Side-chain swaps in a nanobody against a Flavobacteriales HPt domain

A phenylalanine, flanked by leucine and alanine on its helix, lies at the heart of the site examined on this HPt domain-containing protein from Flavobacteriales. All structures were computed, and each effect on binding is a prediction drawn from how the modelled interface was rated, not a measurement.

Target sequence: MEMHPRFDQYDAIFGDDPQAYQEFLEALEATLIKSKRNLLEAAAAQDWNVISATRHSLKPTMTLLGAEPVNDLLHQWRPSMSALDPSALDAMLSLVLDAIADKKAKTA

Starting nanobody: EVQLVESGGGLVQAGGSLRLFCAASGFTLSDAAIAWLRQAPGKRREWVALIDPGGFTLYADSVKDRFTISRDNAKNTVSLQMNSLKPEDTAIYFCARPISRRSALWGQGTQVTVSS

Structure prediction before any mutation:
């Protein structure tokens, strides 16, 4: 599966200010790491309230980044669906985090 | 005509609070990420906060837990509640919204001055 996250709206705001961009990207990265951990822990505990809240919180950001496969996967993380796939979520969010790390390196 | 206008700045004593507003005319704020940045005299501009269209918020470490960014789509505004203000928060505050892949619209800024 290939995902090519885009940074268009962030480039528009921060593109002329690499240090501000770095500060923003570090904050985004830290928050997504926490969200990934929360989702994986919630999946193991079958904590549907945390899954639903975190899915709702992530959806617009994943859309802005062009990471719709994450949204598609999390759409299936509901009590009415019989399969959670934590390994797929871990892999997809890790690809988004890798793209953020690469963007940080390129804007430094 | 499209524009962003910041307001709500002023002089306040350390420990005080201010609420800034970013208002749009001629276009909608609800479908874009909105950021606040600030620039103190002689300093580089720094990022303060960002809110995305779904309400996901991020803050710079220097303002985390003191500032809250929020969006009011009915009023077509974004606001920044600033509590526990410090002299180092003194700056011109700007809001920014993307308008293309490579450019953003900025307001003219609103001055915040925090006296000790």
């Amino acid at each position: 599966m290939e995902m090519h996250p885009r940074f268009d709206q962030y480039d528009a705001i921060f593109g002329d200010d690499p240090q501000a961009y770095q500060e923003f990207l570090e904050a985004l990265e830290a928050t997504l790491i926490k969200s990934k951990r929360n989702l994986l822990e919630a999946a193991a505990a079958q904590d549907w309230n945390v899954i639903s809240a975190t899915r709702h919180s992530l959806k617009p950001t994943m859309t802005l980044l062009g990471a719709e496969p994450v949204n598609d996967l999390l759409h299936q993380w509901r009590p009415s669906m019989s399969a959670l796939d934590p390994s797929a979520l871990d892999a997809m969010l890790s690809l988004v985090l890798d793209a953020i790390a690469d963007k940080k390196a390129k804007t430094a | 005509e499209v524009q962003l206008v910041e307001s709500g700045g002023g002089l306040v004593q350390a420990g005080g609070s201010l609420r800034l507003f970013c208002a749009a005319s001629g276009f909608t704020l609800s479908d874009a990420a909105i950021a606040w940045l600030r620039q103190a005299p002689g300093k580089r501009r720094e990022w303060v906060a960002l809110i995305d269209p779904g309400g996901f918020t991020l803050y710079a470490d220097s303002v985390k837990d003191r500032f809250t960014i929020s969006r009011d789509n009915a009023k077509n505004t974004v606001s920044l509640q600033m509590n526990s203000l410090k002299p180092e928060d003194t700056a011109i505050y700007f809001c920014a919204r993307p308008i293309s892949r490579r450019s953003a619209l900025w307001g003219q800024g609103t001055q915040v001055t925090v006296s000790s």

Residues are numbered sequentially along each chain, without an antibody numbering scheme, and all swaps were in the nanobody. Initially, its framework Trp47 and CDR2 residues Leu50 and Leu58 surrounded the target's Phe24, while CDR3 lay along the helix bearing target Gln9, Ala12 and Ile13. Each variant was built on and compared with the baseline, the best design up to that point.

The first variant combined D52L in CDR2 with A104L in CDR3, and the predicted effect was strongly negative. Asp52 had hydrogen-bonded to target Thr61, and Ala104 had rested against target Ala12 and Ile13. The variant could not be placed reliably. Leucine cannot make the aspartate's bonds and may have crowded position 104, so either swap could have been responsible.

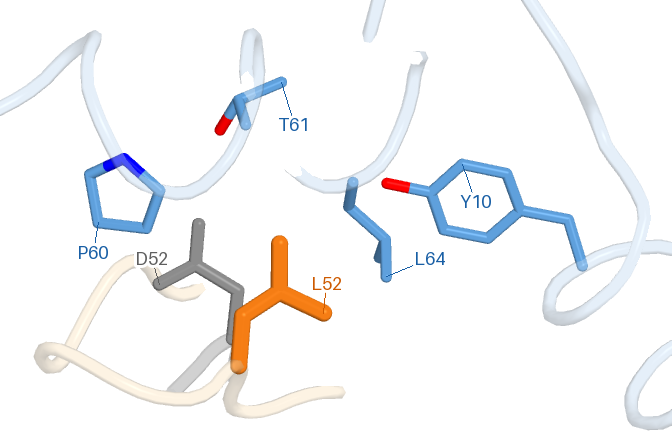
D52L near target Pro60, Thr61 and Leu64, with the old side chain gray, the new one orange and target residues blue. Only one of the repeated predictions is pictured each time, with dashes for its possible hydrogen bonds; some don't hold up in repeat predictions, and the text doesn't count them.

Pairing A32T in CDR1 with P98R in CDR3 also had a large negative predicted effect. Ala32 had grazed target Gln9, whereas threonine made no consistent contact. Arg98 hydrogen-bonded to Gln9 and reached target Ala12 but gave up proline's contact with Ile13. The binder's Ala33 and Ala35 also lost contacts with this helix, suggesting that the long arginine had displaced it.

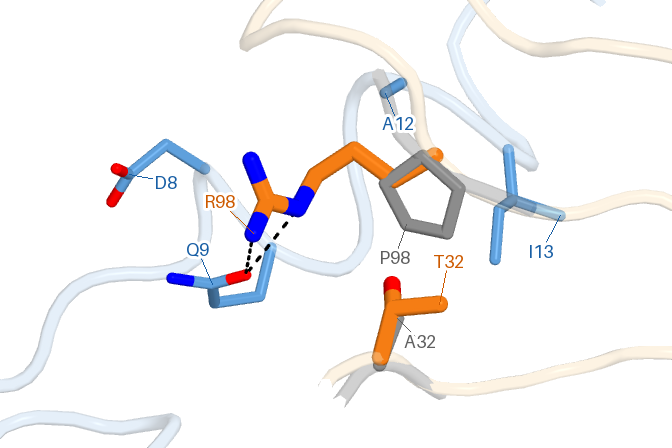
P98R and A32T with target Asp8, Gln9, Ala12 and Ile13.

For G54P in CDR2, the predicted effect was negative. Proline leaned on target Pro60, which glycine had only brushed. The added contact did not explain the result, although the ring may have restricted the loop's backbone.

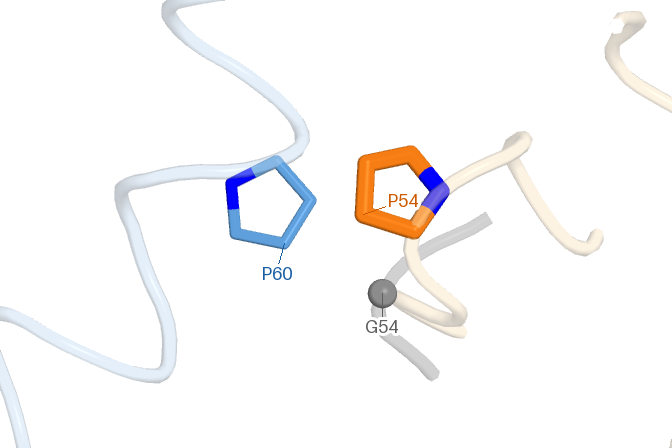
G54P beside target Pro60.

A104G in CDR3 had a positive predicted effect and became the baseline. Alanine's contacts with target Ala12 and Ile13 gave way to a hydrogen bond between the backbones of Gly104 and Ala12. Removing the methyl group probably let the chains approach more closely, outweighing the loss of the bond from the binder's Ala33 to target Gln9.

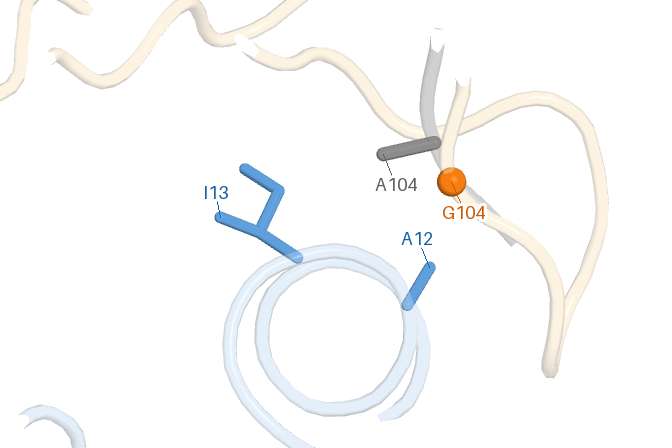
A104G beside target Ala12 and Ile13.

The next variant carried G54S, F56E and L58R in CDR2 and P98G in CDR3. Its predicted effect was strongly negative, and no dependable complex emerged. Phe56 had touched target Thr31, and Leu58 had covered target Phe24, Ala27, Leu28 and Thr31. Placing charges on this largely nonpolar patch was a plausible cause, though the other swaps could have contributed.

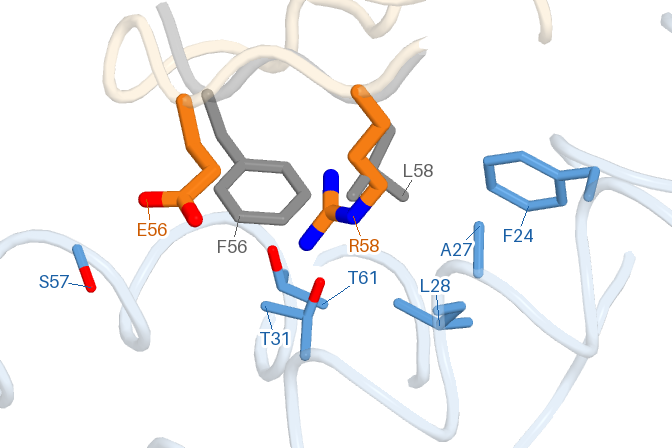
L58R and F56E with target Phe24, Ala27, Leu28, Thr31, Ser57 and Thr61.

F56I alone, in CDR2, produced a large negative predicted effect. Isoleucine kept the contact with target Thr31 and added Leu28. Farther away, however, the salt bridge from framework Arg45 to target Asp17 disappeared, as did the Gly104 backbone bond. In this background, the branched side chain apparently shifted how the whole nanobody sat.

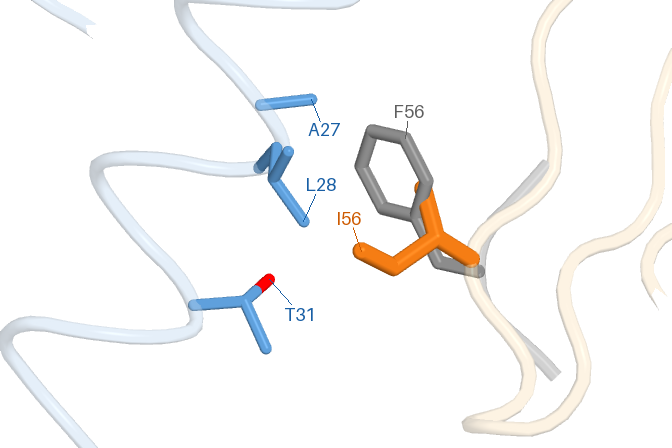
F56I with target Ala27, Leu28 and Thr31, the old binder laid onto the new pose.

With P98Y in CDR3, the predicted effect was again strongly negative. Tyrosine lay against target Asp8, Gln9 and Ala12, but the contact with Ile13 and the Gly104 backbone bond were lost. Like arginine, it seemed too large to let the loop settle against the helix.

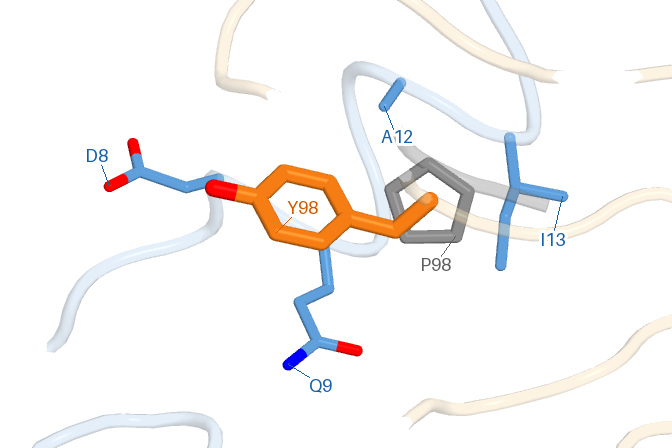
P98Y with target Asp8, Gln9, Ala12 and Ile13.

A33E in CDR1, L50F in CDR2, and P98A and R102N in CDR3 together had a positive predicted effect and were carried forward. Glu33 reached target Leu64, which alanine had scarcely met. Phe50 kept leucine's contacts with target Tyr10 and Phe24, though not Phe14, placing an aromatic ring among aromatic partners. Ala98 retained Gln9 but not Ile13, and position 102 stayed peripheral. The binder's Asp52 and Phe56 gained contacts with target Pro60 and Leu28, respectively. No single swap could be credited.

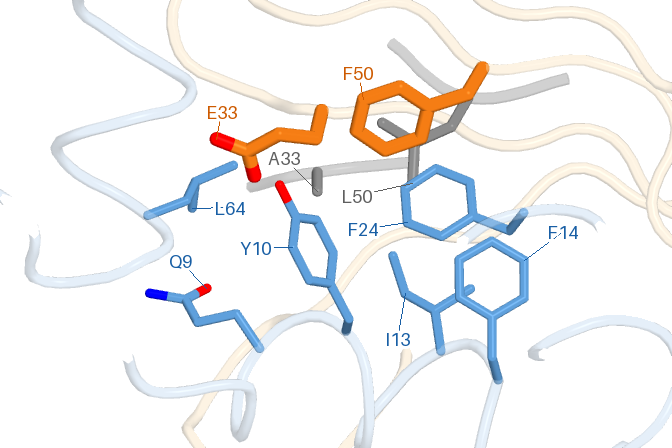
L50F and A33E with target Tyr10, Ile13, Phe14, Phe24 and Leu64.

Combining E33I in CDR1 with G104S in CDR3 was predicted to be neutral, so the baseline stood. Ile33 added target Gln9, Tyr10 and Ile13 to the Leu64 contact. Ser104 hydrogen-bonded to the backbone of target Ala12, which glycine only skimmed in this baseline. The binder's Asp52 lost its contact with Pro60, and the broader packing brought no net gain.

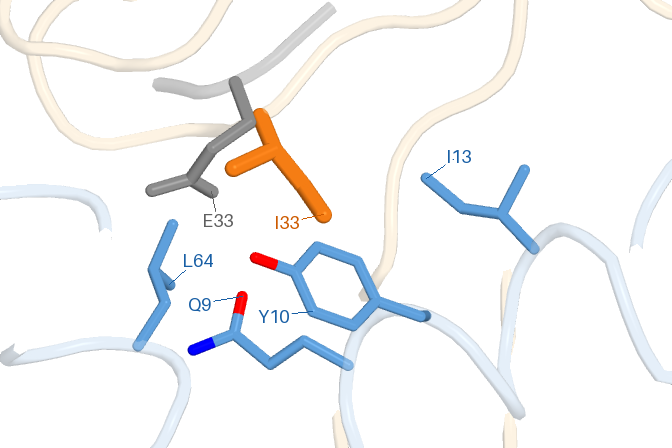
E33I with target Gln9, Tyr10, Ile13 and Leu64.

G54M in CDR2 likewise had a neutral predicted effect and was not kept. Methionine settled onto target His56 and Pro60, which glycine had hardly reached, but the binder's Asp52 lost its hydrogen bond to target Thr61. The gain and loss may have cancelled.

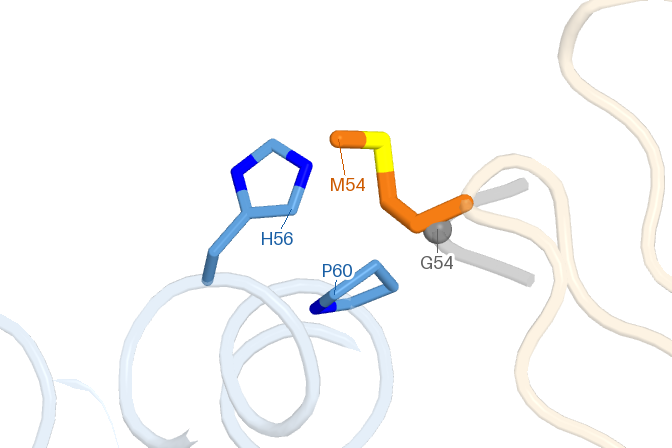
G54M beside target His56 and Pro60.

When F56I in CDR2 was combined with S103G in CDR3, the predicted effect was positive, and this variant became the baseline. Position 56 moved from target Leu28 and Thr31 to Ser57, while position 103 remained at the fringe of Ala12. The backbone of framework Asp61 gained a hydrogen bond to target Glu23, despite their like charges. Isoleucine thus found a different partner than it had earlier, suggesting that its effect depended on the surrounding swaps.

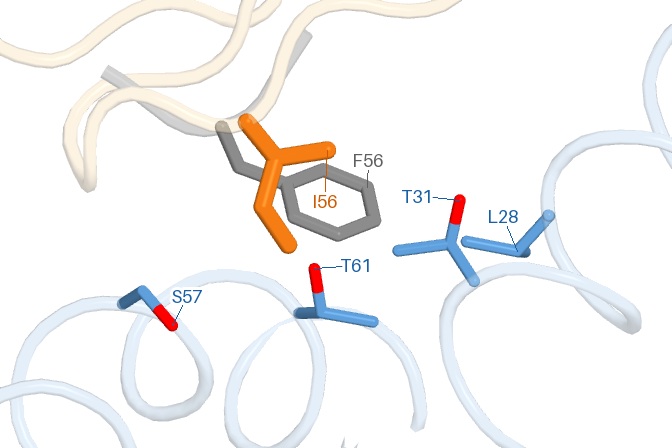
F56I with target Leu28, Thr31, Ser57 and Thr61.

A35L in CDR1 with L58M in CDR2 gave a negative predicted effect. Leu35 reached target Phe14 and Phe24, and the binder's Glu33 gained hydrogen bonds to target Tyr10 and Thr61. However, Met58 lost leucine's contact with Thr31, Trp47 lost target Ala20, and Phe50 lost Tyr10. Extra bulk at position 35 may have pushed these neighbours out of place.

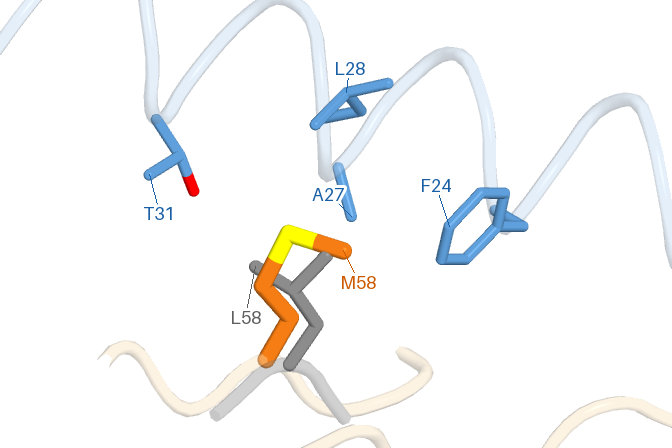
L58M with target Phe24, Ala27, Leu28 and Thr31.

The predicted effect of F50D, G54H and I56V in CDR2, together with S100D in CDR3, was strongly negative. No binding mode was modelled with confidence. Ser100 had made no lasting contact, Gly54 had been marginal and Ile56 had touched target Ser57. The likeliest cause, though not isolated, was replacing the Phe50 ring with a carboxylate against target Tyr10 and Phe24.

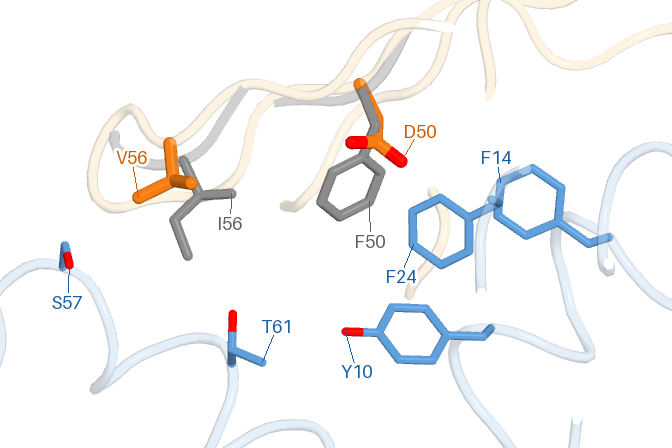
F50D and I56V with target Tyr10, Phe14, Phe24, Ser57 and Thr61, the variant laid onto the earlier design's pose.

L58F in CDR2 and A98P in CDR3 jointly had a large negative predicted effect, again leaving the pose uncertain. Ala98 had contacted target Gln9 and Ile13 in this baseline. Because proline had been accommodated there in earlier designs, suspicion fell more on Phe58, whose rigid ring may not have fitted leucine's place between target Phe24 and Thr31.

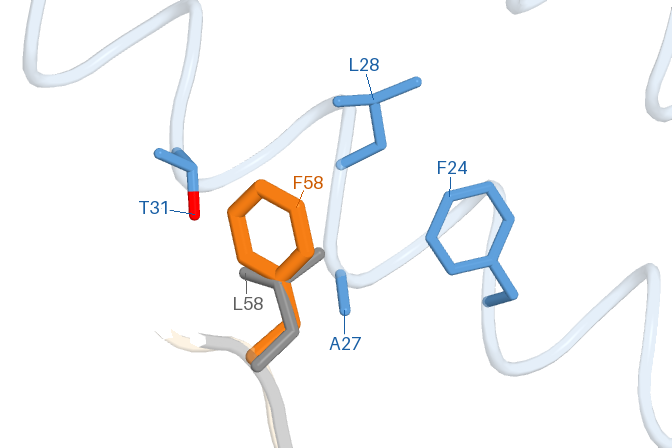
L58F with target Phe24, Ala27, Leu28 and Thr31.

The reversion G103S in CDR3 was neutral in its predicted effect, and the baseline was unchanged. Serine, like glycine, made only glancing contact with target Ala12. This implied that F56I had supplied most of the earlier gain from F56I with S103G.

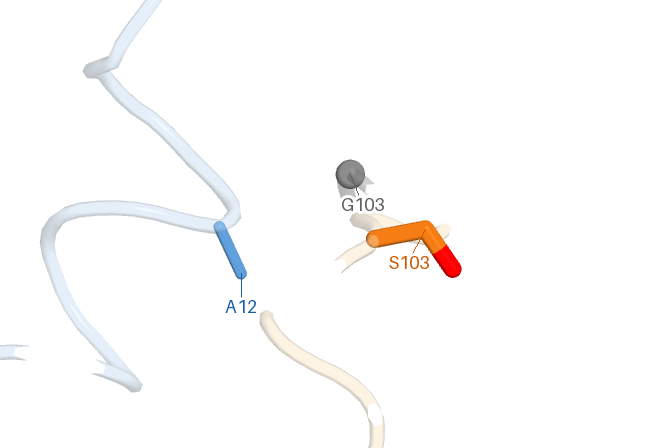
G103S beside target Ala12.

For G54R with L58K, both in CDR2, the predicted effect was strongly negative, and the nanobody found no reliable placement. Gly54 had sat loosely beside target His56, Ser57 and Pro60. Lysine put a charge where Leu58 had covered nonpolar surface, probably repeating the problem of L58R, although Arg54 could not be excluded.

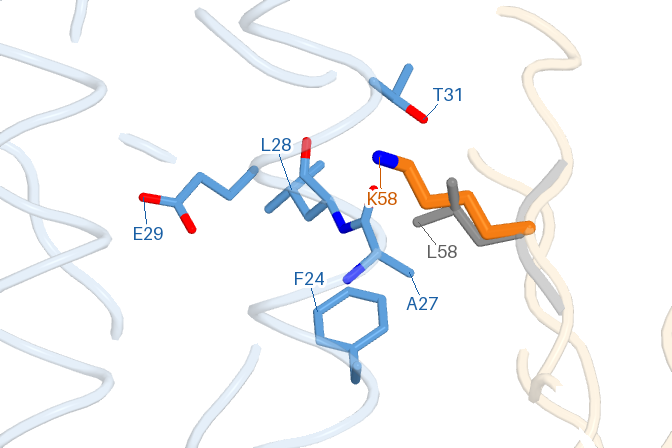
L58K with target Phe24, Ala27, Leu28, Glu29 and Thr31, the variant laid onto the earlier design's pose.

The best design overall carried A33E, L50F, F56I, P98A, R102N, S103G and A104G. Its interface was modelled with confidence, and its predicted binding was far better than that of the starting nanobody.

Final nanobody: EVQLVESGGGLVQAGGSLRLFCAASGFTLSDAEIAWLRQAPGKRREWVAFIDPGGITLYADSVKDRFTISRDNAKNTVSLQMNSLKPEDTAIYFCARAISRNGGLWGQGTQVTVSS

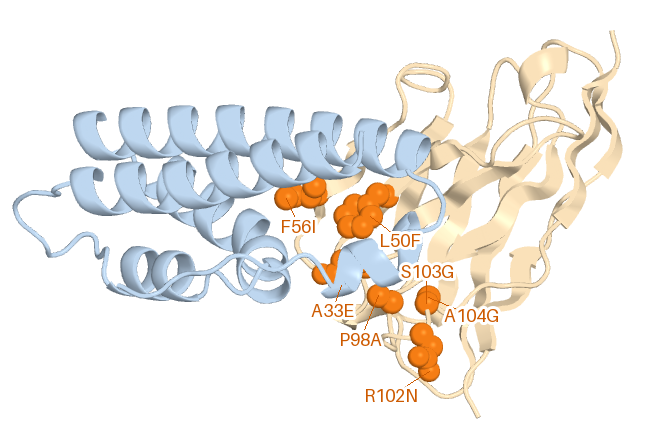
The final complex, with the target pale blue, the binder pale orange and side chains that differ from the start as orange spheres.

The predictions favored a nonpolar core around target Phe24, supplied by the binder's Trp47 (never varied), an aromatic residue at 50 and leucine at 58. Every variant that replaced Leu58 or put a charge at 50 fared worse, though always alongside other swaps. Against the target helix bearing Gln9, Ala12 and Ile13, they favored compact side chains: alanine at 98 rather than arginine or tyrosine, and glycine at 104, whose backbone bonded to Ala12 in the final model. At the edges, the best design kept Arg45 paired with target Asp17 and Asp52 bonded to target Thr61. Isoleucine at 56 was favored only in the later background, and position 54 tolerated methionine but not proline. Overall, the predictions argued against charge in the core and against added bulk that gained local contacts at the expense of established ones.